Editing an antibody Fv against a protein adenylyltransferase

The target is a protein adenylyltransferase, or possibly one domain of it. The site combines a hydrophobic stretch of helix, charged residues along that helix and on nearby strands, and loops that offer hydrogen bonds.

Target sequence: MQTARVRTLEDVQKILRAHRKELSEKYGVKRIGVFGSYSRNEQRPDSDVDILVEFKQPVGLIEFIRLQKYLEELLGVRVDLVTKGALKRRIRERILKEVKYV

Starting antibody Fv: VH: EVQLVESGGGLVQPGGSLRLSCAASGFDVKNNLMNWVRQAPGKGLEWVGQINIEDLGGTTHYAESVKGRFTISRDDSKNSLYLQMNSLKTEDTAVYYCARIAVGSRKQKAYWGQGTTVTVSS VL: DIVMTQTPLSLSVTPGQPASISCKSSQSFNDPVYLSLINWVLQKPGQSPQRLIYEVSYRASGVPDRFSGSGSGTDFTLKISRVEAEDVGVYYCMQLGDPFTFGQGTKLEIK

Co-folded model of the target and the binder:
């Protein structure tokens, strides 16, 4: 059985909002948002969803990857999960302006 | 363009100390998982240690073979990664690479420097 | 520590023929997180290592499609459908857990 696959920014936002409590309590998420092609409605069918995450307190590498896999399961597409500091300096300001938080 | 350039290798006696440097360009060291990997002459690759992304706590981790003797640090103002090696042993003789080994992000490429040679010999 | 064991340790292949390298881990990777940490690296003669495959089966940028990776549990495989002269070097499987560990390497030579 094929799981539902997100297609739009709105699809992604709805799912993230529906799981906000688990993201916060199980994964330590303080804030989470969508940027990149989905945030600009420029995504192609094979596009990854770019997600920016902030944590309440630092998490380890394994926990970070576990969150990424959880998000992929929820959204039915590949997820490129990044923290604010991992954004390239040249584009950081632009991405922070474009990000659509939930 | 991304570049990683190691330096500071050389000949040192057992029990001595040496500090390796890795100058990075094209990305910020503090925002990437950075690693030291070594290769003894005629042998395979061996992970030495890593320093985590600042947003993930900036913690350091080491292979058991070097724990307590080696220290990884970075200098954000110089965009550089360091490996301080103390109490060196002959088995530490190797080419040392600094590397950005991408984990979690599929858009980031892995990059390896050209390596710097450390020889520990009497 | 997770031990990664490669076979064969040396491989001599006629150009145009296929090659296959096996990597076996000391622990099962049924957890999707740990599966995402399985990589293959090539070190060409006189060069620093370069990544070929990440997340078990995904080719890194610029890697020809004659390279493919597969596997699950404890058993992982790198295949080269048609070996070319530029493919010579030492191939390592690796897992990027804490700690990172490498297989022993498989030296590929042209016959």
């Amino acid at each position: 059985m094929q799981t539902a696959r997100v297609r739009t920014l709105e699809d992604v936002q709805k799912i993230l909002r529906a799981h906000r409590k688990e993201l916060s309590e199980k994964y330590g998420v303080k804030r989470i948002g969508v940027f990149g092609s989905y945030s600009r409605n420029e995504q192609r069918p094979d596009s990854d969803v770019d997600i920016l995450v902030e944590f309440k307190q630092p998490v380890g590498l394994i926990e970070f990857i576990r969150l990424q896999k959880y998000l992929e399961e929820l959204l039915g597409v590949r997820v490129d999960l990044v923290t604010k500091g991992a954004l390239k300096r040249r584009i950081r300001e632009r991405i922070l302006k474009e990000v659509k938080y939930v | 363009e991304v570049q990683l350039v190691e330096s500071g290798g050389g000949l040192v006696q057992p029990g001595g100390s040496l500090r390796l440097s890795c100058a990075a360009s094209g990305f910020d060291v503090k925002n990437n998982l950075m690693n030291w990997v070594r290769q003894a002459p005629g042998k395979g690759l061996e992970w030495v240690g890593q320093i985590n992304i600042e947003d993930l706590g900036g913690t350091t981790h080491y292979a058991e073979s070097v724990k307590g003797r080696f220290t990884i640090s970075r200098d954000d103002s110089k965009n550089s990664l360091y490996l301080q090696m103390n109490s060196l042993k002959t088995e530490d003789t190797a080419v040392y690479y600094c590397a950005r080994i991408a984990v979690g992000s599929r858009k980031q490429k892995a990059y390896w420097g050209q390596g710097t040679t450390v020889t520990v010999s009497s | 520590d997770i031990v990664m064991t490669q076979t064969p340790l040396s491989l001599s292949v006629t150009p145009g023929q296929p090659a296959s390298i096996s990597c076996k881990s000391s622990q099962s990777f049924n957890d999707p997180v740990y599966l995402s940490l399985i990589n293959w690296v090539l070190q060409k003669p006189g060069q620093s290592p370069q990544r070929l495959i990440y997340e078990v089966s995904y080719r890194a940028s610029g890697v020809p499609d004659r390279f493919s990776g597969s596997g699950s549990g404890t058993d992982f495989t790198l295949k080269i459908s048609r070996v070319e002269a530029e493919d010579v070097g030492v191939y390592y499987c690796m897992q990027l857990g804490d700690p990172f560990t490498f297989g022993q390497g498989t030296k590929l030579e042209i016959k």

The binder's residues are marked HC for the heavy chain and LC for the light chain, and are numbered sequentially along each chain. All structures and outcomes here are computed predictions, plausible but not checked by experiment. Each mutant is compared with its parent, the best design up to that point.

1. What does LC Y34E do in CDR-L1? The mutant is about level with the parent by the score and is not kept. LC Tyr34 rests against the target's Ile62, whereas glutamate finds no lasting partner, and LC Asp31 loses its salt bridge to target Arg66. LC Val33 leaves Ile62, but new packing against the target's Lys69 and Phe55 may offset these losses.

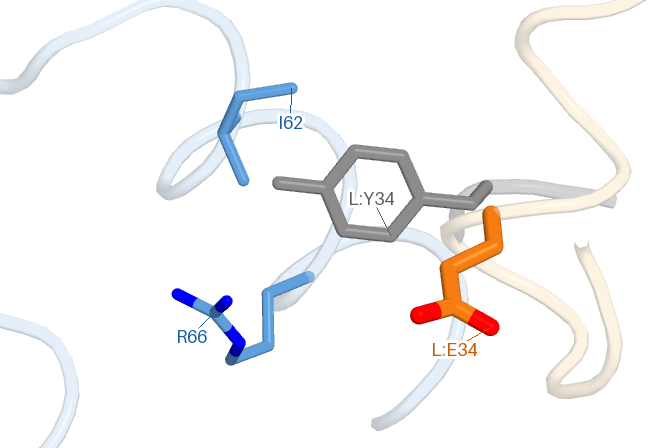
LC Y34E beside Ile62 and Arg66, with the old side chain in gray, the new one in orange and the target's residues in blue. These views use one predicted model apiece and draw its polar contacts as dashes; some don't hold up in repeat predictions, and the text doesn't count them.

2. How does LC P99S fare in CDR-L3? It is computed to be about neutral, so the parent stays. Neither the rigid proline nor the more flexible serine holds a contact with the target. Elsewhere, HC Lys107 stops packing against target Asp80, at no evident cost.

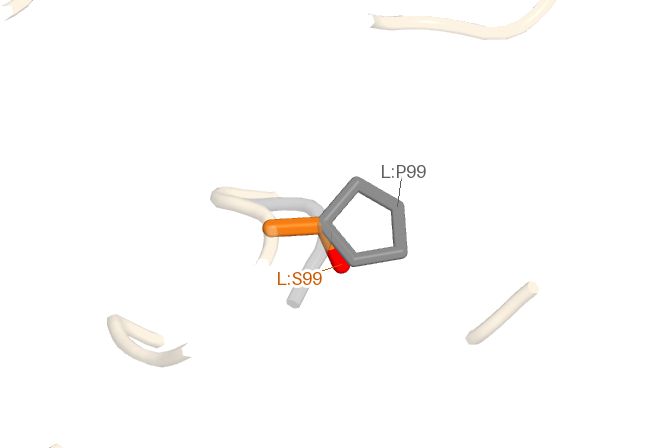
LC P99S, with no target residue near enough to be drawn.

3. What happens with HC R106I in CDR-H3? The score hardly moves, and the parent is retained. Arginine forms a salt bridge with the target's Glu72 and a hydrogen bond to its Val79 backbone, but also lies near the positive Lys69 and Arg78. Isoleucine keeps only the packing against Arg78. Relief from repulsion, with a new salt bridge from HC Lys107 to target Asp48, may balance the lost bonds.

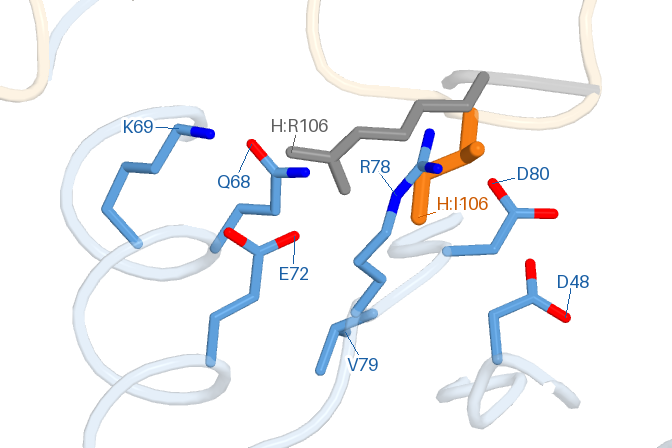
HC R106I among target residues including Asp48, Lys69, Glu72, Arg78 and Val79.

4. What comes of pairing HC N52Q in CDR-H2 with HC A110D in CDR-H3? The pair is computed to be favorable, and this mutant becomes the parent. HC Asn52 only grazes the target's Leu61, while glutamine, one methylene longer, settles against it. HC position 110 has no stable target contact before or after. The added reach may outweigh contacts lost with target Arg92 and Ile62, though neither edit can be credited alone.

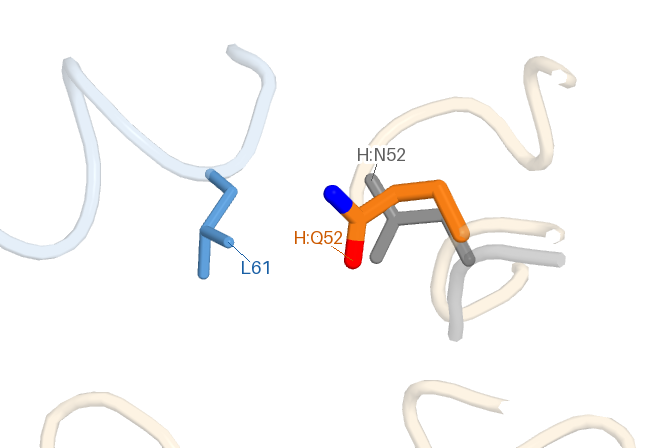
HC N52Q next to the target's Leu61.

5. Does HC G104T in CDR-H3 make a difference? Very little by the score, and the parent stands. The glycine backbone hydrogen-bonds to the target's Gln68, and threonine trades that bond for packing against Phe64. Meanwhile LC Val33 regains target Ile62 and HC Val103 leaves target Ile65, so the exchanges appear to cancel.

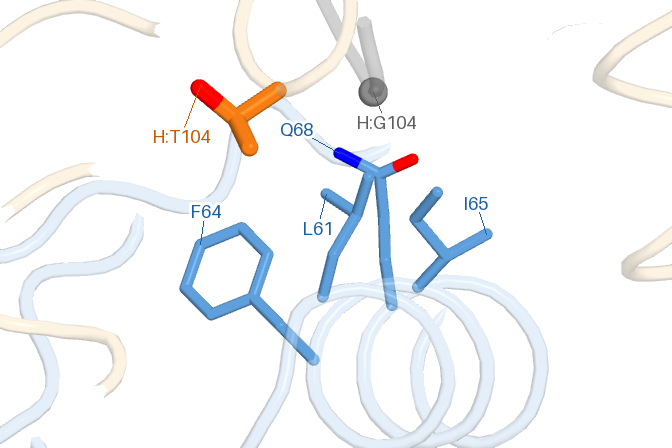
HC G104T with the target's Leu61, Phe64, Ile65 and Gln68.

6. How do HC N31M in CDR-H1 and HC D55K in CDR-H2 work together? The mutant is far inferior by the score and is discarded. In the parent, both residues hydrogen-bond to the backbone of target Gly85, and HC Asp55 also bonds to and lies against target Thr83. The mutant cannot be placed on the target with confidence, so its contacts are unknown. Long methionine and positive lysine probably cannot reproduce the bonds of these short polar side chains.

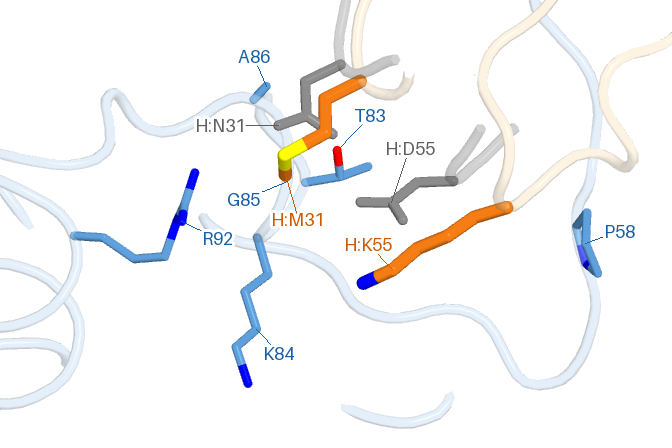
HC D55K and HC N31M laid onto the parent's pose, near target residues including Thr83, Lys84, Gly85 and Arg92.

7. What about HC D55S in CDR-H2 with HC K107F in CDR-H3? This combination is computed to be strongly unfavorable, leaving the parent in place. No reliable pose emerges. Serine may be too short for the aspartate's bonds to target Thr83 and Gly85, and phenylalanine cannot replace the lysine's salt bridges to target Asp50 and Asp80. Losing HC Asp55 is common to this mutant and the previous one, which suggests a cause without isolating it.

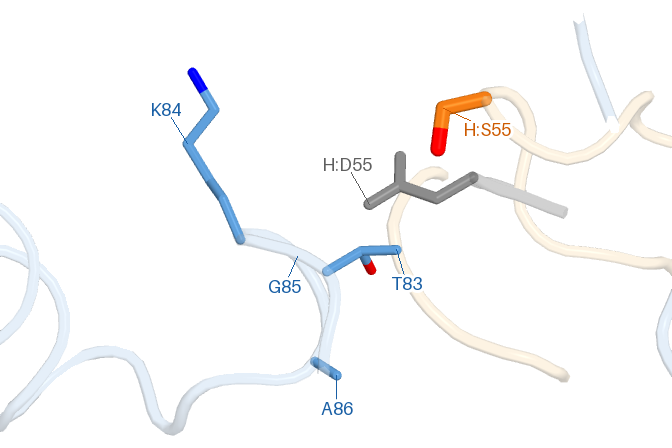
HC D55S beside the target's Thr83, Lys84, Gly85 and Ala86.

8. Where do HC S105N and HC K107Q, both in CDR-H3, leave the design? They are computed to be roughly neutral and are not carried forward. HC Ser105 hydrogen-bonds to the target's Asp80, and HC Lys107 pairs with its Asp50 and Asp80, while neither new amide keeps a contact. Such polar bonds may gain little over contact with water. That makes HC Asp55 the likelier cause in mutant 7, although phenylalanine could carry its own penalty.

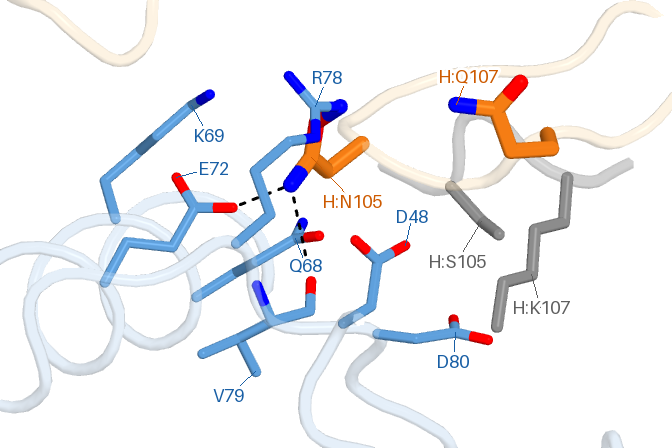
HC K107Q and HC S105N, with target residues including Asp48, Arg78, Val79 and Asp80.

9. What is the effect of HC L33E in CDR-H1? By the score the mutant is inferior, so leucine stays. HC Leu33 sits against the target's Leu61, which glutamate scarcely reaches. HC Val103 also leaves target Ile65, but that loss is tolerated in mutant 5. The more likely cost is exchanging hydrophobic packing for a charge beside a nonpolar side chain.

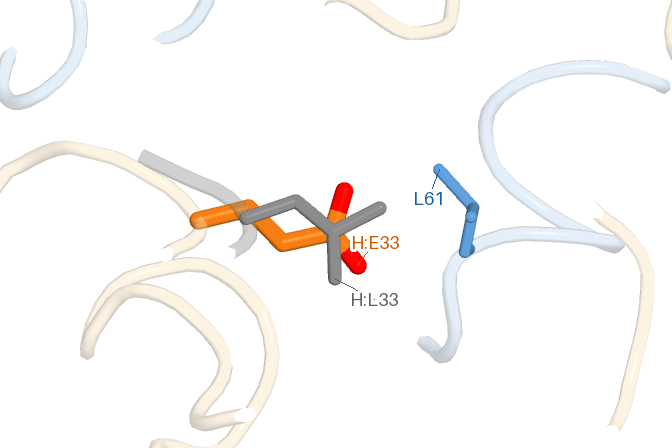
HC L33E near the target's Leu61.

10. How does the design respond to LC Y58I in CDR-L2? It roughly ties with the parent by the score, and the edit is dropped. Tyrosine lies against the target's Arg78 and hydrogen-bonds to it. Isoleucine, lacking both ring and hydroxyl, does neither. No new contact compensates, so this interaction seems to contribute little.

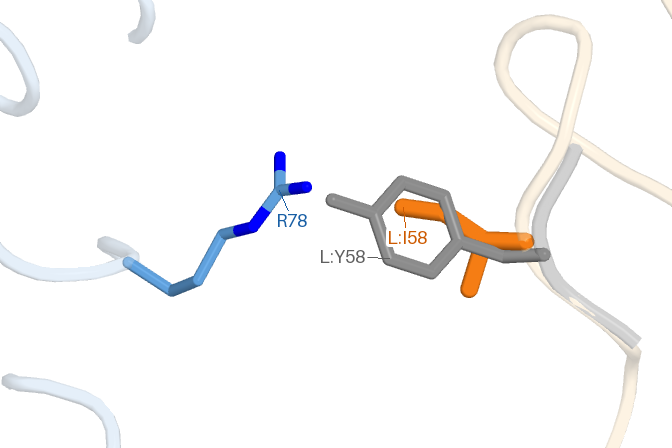
LC Y58I beside the target's Arg78.

11. What follows from HC I53Q in CDR-H2? The edit is computed to be strongly favorable, and the mutant is the new parent. Neither isoleucine nor glutamine makes a persistent target contact, so the contacts do not explain the result. A polar residue here might suit the shape or solvent exposure of the loop bearing HC Gln52, Asp55 and Leu56, but that is conjecture.

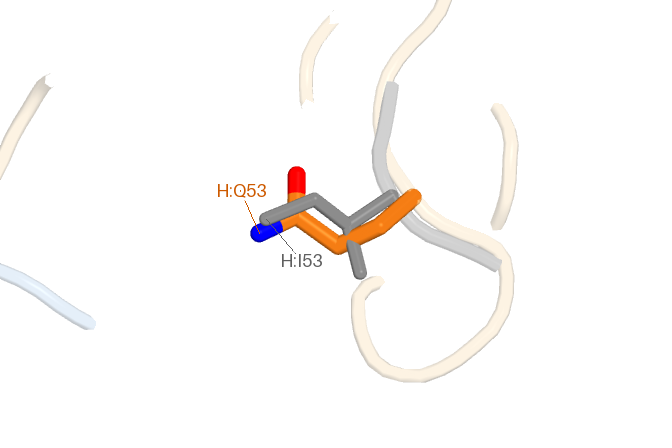
HC I53Q, with no target residue close enough to show.

12. What happens when HC G104T in CDR-H3 joins LC P99S in CDR-L3? The mutant is superior by the score, and both edits pass into the parent. HC Thr104 now packs against the target's Phe64 while keeping the backbone hydrogen bond that glycine makes to Gln68. LC Ser99, like the proline, has no stable contact, but its neighbor LC Asp98 gains packing with target Ile62, while HC Val103 loses target Ile65. Each edit alone is neutral on an earlier parent, so the gain may depend on their pairing or on the changed background.

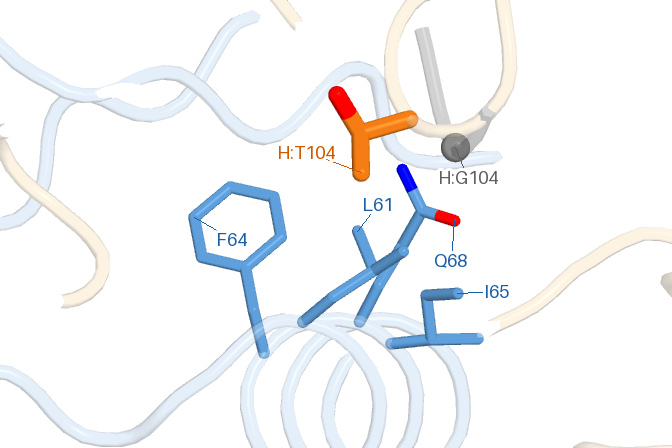
HC G104T alongside the target's Leu61, Phe64, Ile65 and Gln68.

13. How does HC N31L in CDR-H1 fare with HC S105Y in CDR-H3? Together they are computed to be unfavorable, and neither is kept. Leucine still touches target Gly85 but lacks asparagine's hydrogen bond to its backbone. Tyrosine packs against the target's Asp80 and Val82, where serine only brushes Asp80. Target Arg78 also loses its bonds to LC Glu55 and Tyr58 while gaining one to LC Tyr54. The lost polar bonds may outweigh the added packing.

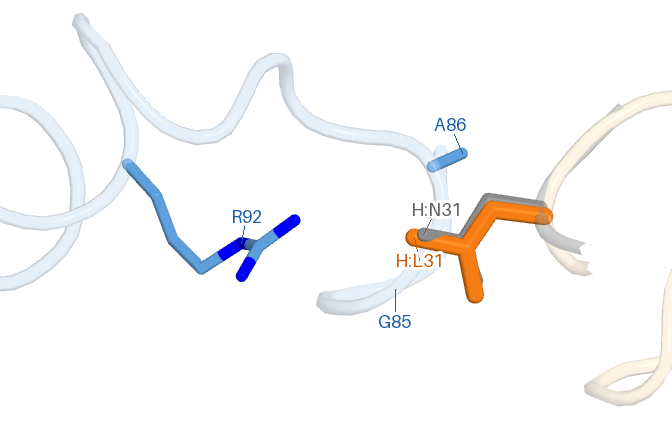
HC N31L with the target's Gly85, Ala86 and Arg92.

14. What do HC Q50S in CDR-H2 and HC Q108I in CDR-H3 bring? The result is inferior by the score, and the parent remains. Serine gives up glutamine's faint touch on target Leu61, and HC position 108 holds no contact either way. The larger changes are indirect: HC Gln52 loses its packing and hydrogen bond with Leu61, and HC Leu56 its backbone bond with target Gly60. CDR-H2 may have shifted, and a new bond from HC Gln53 to target Thr83 apparently does not compensate.

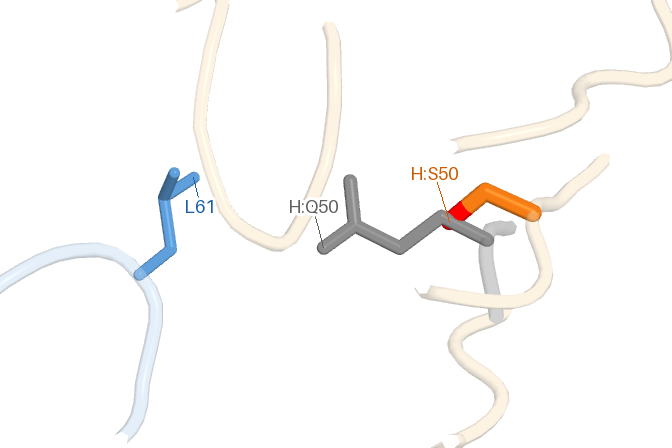
HC Q50S near the target's Leu61.

15. What does LC G97Y do in CDR-L3? It is computed to be unfavorable, so glycine is retained. Glycine lies at the fringe of the target's Leu61 and Ile62, whereas tyrosine packs against Ile62. LC Tyr34 and Asp98 lose their own contacts there, and HC Arg106 loses its bond to target Val79. Despite new packing elsewhere against target Leu61, Ile65 and Lys69, the ring probably crowds an occupied spot.

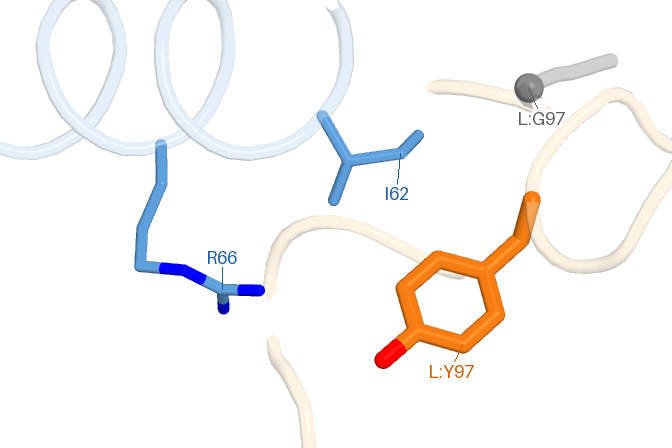
LC G97Y near the target's Ile62 and Arg66, with the parent laid onto the mutant's pose.

16. How do HC L56K in CDR-H2 and LC D98V in CDR-L3 turn out? The score puts this mutant as far inferior, and it is set aside. HC Leu56 nestles against the target's Gly60, Leu61 and Phe64 and bonds backbone to backbone with Gly60, while lysine only skims Pro58, Val59 and Phe64. LC Val98 loses the aspartate's packing with target Ile62 and merely grazes Leu61. HC Gln52 also lets go of Leu61, and HC Asp55 stops packing against target Thr83. A charge in the hydrophobic patch is a plausible cause, though the edits are not tested separately.

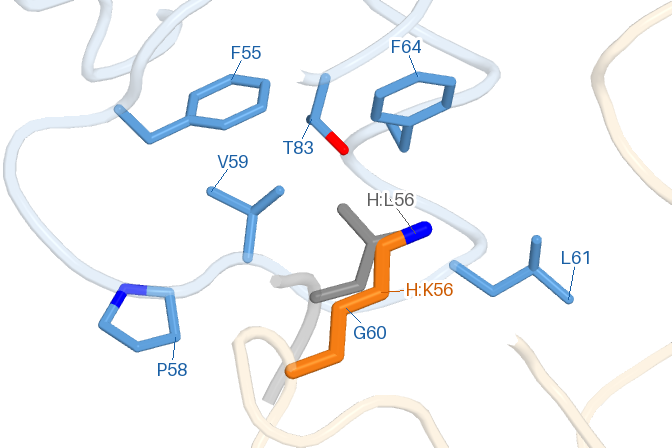
HC L56K among target residues including Pro58, Val59, Gly60, Leu61 and Phe64.

The best design overall is mutant 12, which carries HC N52Q, I53Q, G104T and A110D with LC P99S. It is far superior to the start by the score, and its interface is predicted with confidence.

Final sequence: VH: EVQLVESGGGLVQPGGSLRLSCAASGFDVKNNLMNWVRQAPGKGLEWVGQIQQEDLGGTTHYAESVKGRFTISRDDSKNSLYLQMNSLKTEDTAVYYCARIAVTSRKQKDYWGQGTTVTVSS VL: DIVMTQTPLSLSVTPGQPASISCKSSQSFNDPVYLSLINWVLQKPGQSPQRLIYEVSYRASGVPDRFSGSGSGTDFTLKISRVEAEDVGVYYCMQLGDSFTFGQGTKLEIK

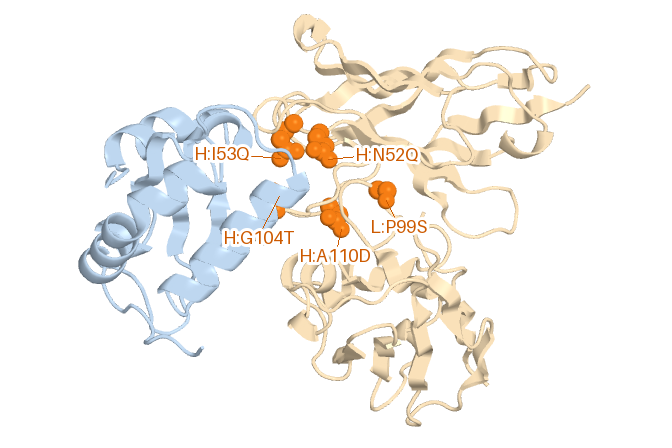
The whole final complex, with the target in pale blue, the binder in pale orange and the side chains that differ from the start as orange spheres.

What does this target want from a binder? The predictions favor uncharged packing against its Leu61 and Phe64, supplied by HC Gln52, Leu56, Val103 and Thr104, with hydrogen bonds to the target backbone at Gly60 and Leu61. At the target's Thr83 and Gly85 they favor short hydrogen-bonding side chains, HC Asp55 and Asn31, although that evidence comes from paired edits. They also favor glutamine over isoleucine at HC position 53, for reasons the contacts do not reveal.

The predictions argue against glutamate at HC position 33, a bulky ring at LC position 97 and, less certainly, lysine at HC position 56 or edits that unsettle CDR-H2. HC Arg106, HC Lys107 and LC Tyr58 face charged target residues, yet each can be replaced in at least one mutant with little change. Predicted binding therefore seems to rest more on the fit of CDR-H1 and CDR-H2 than on those contacts.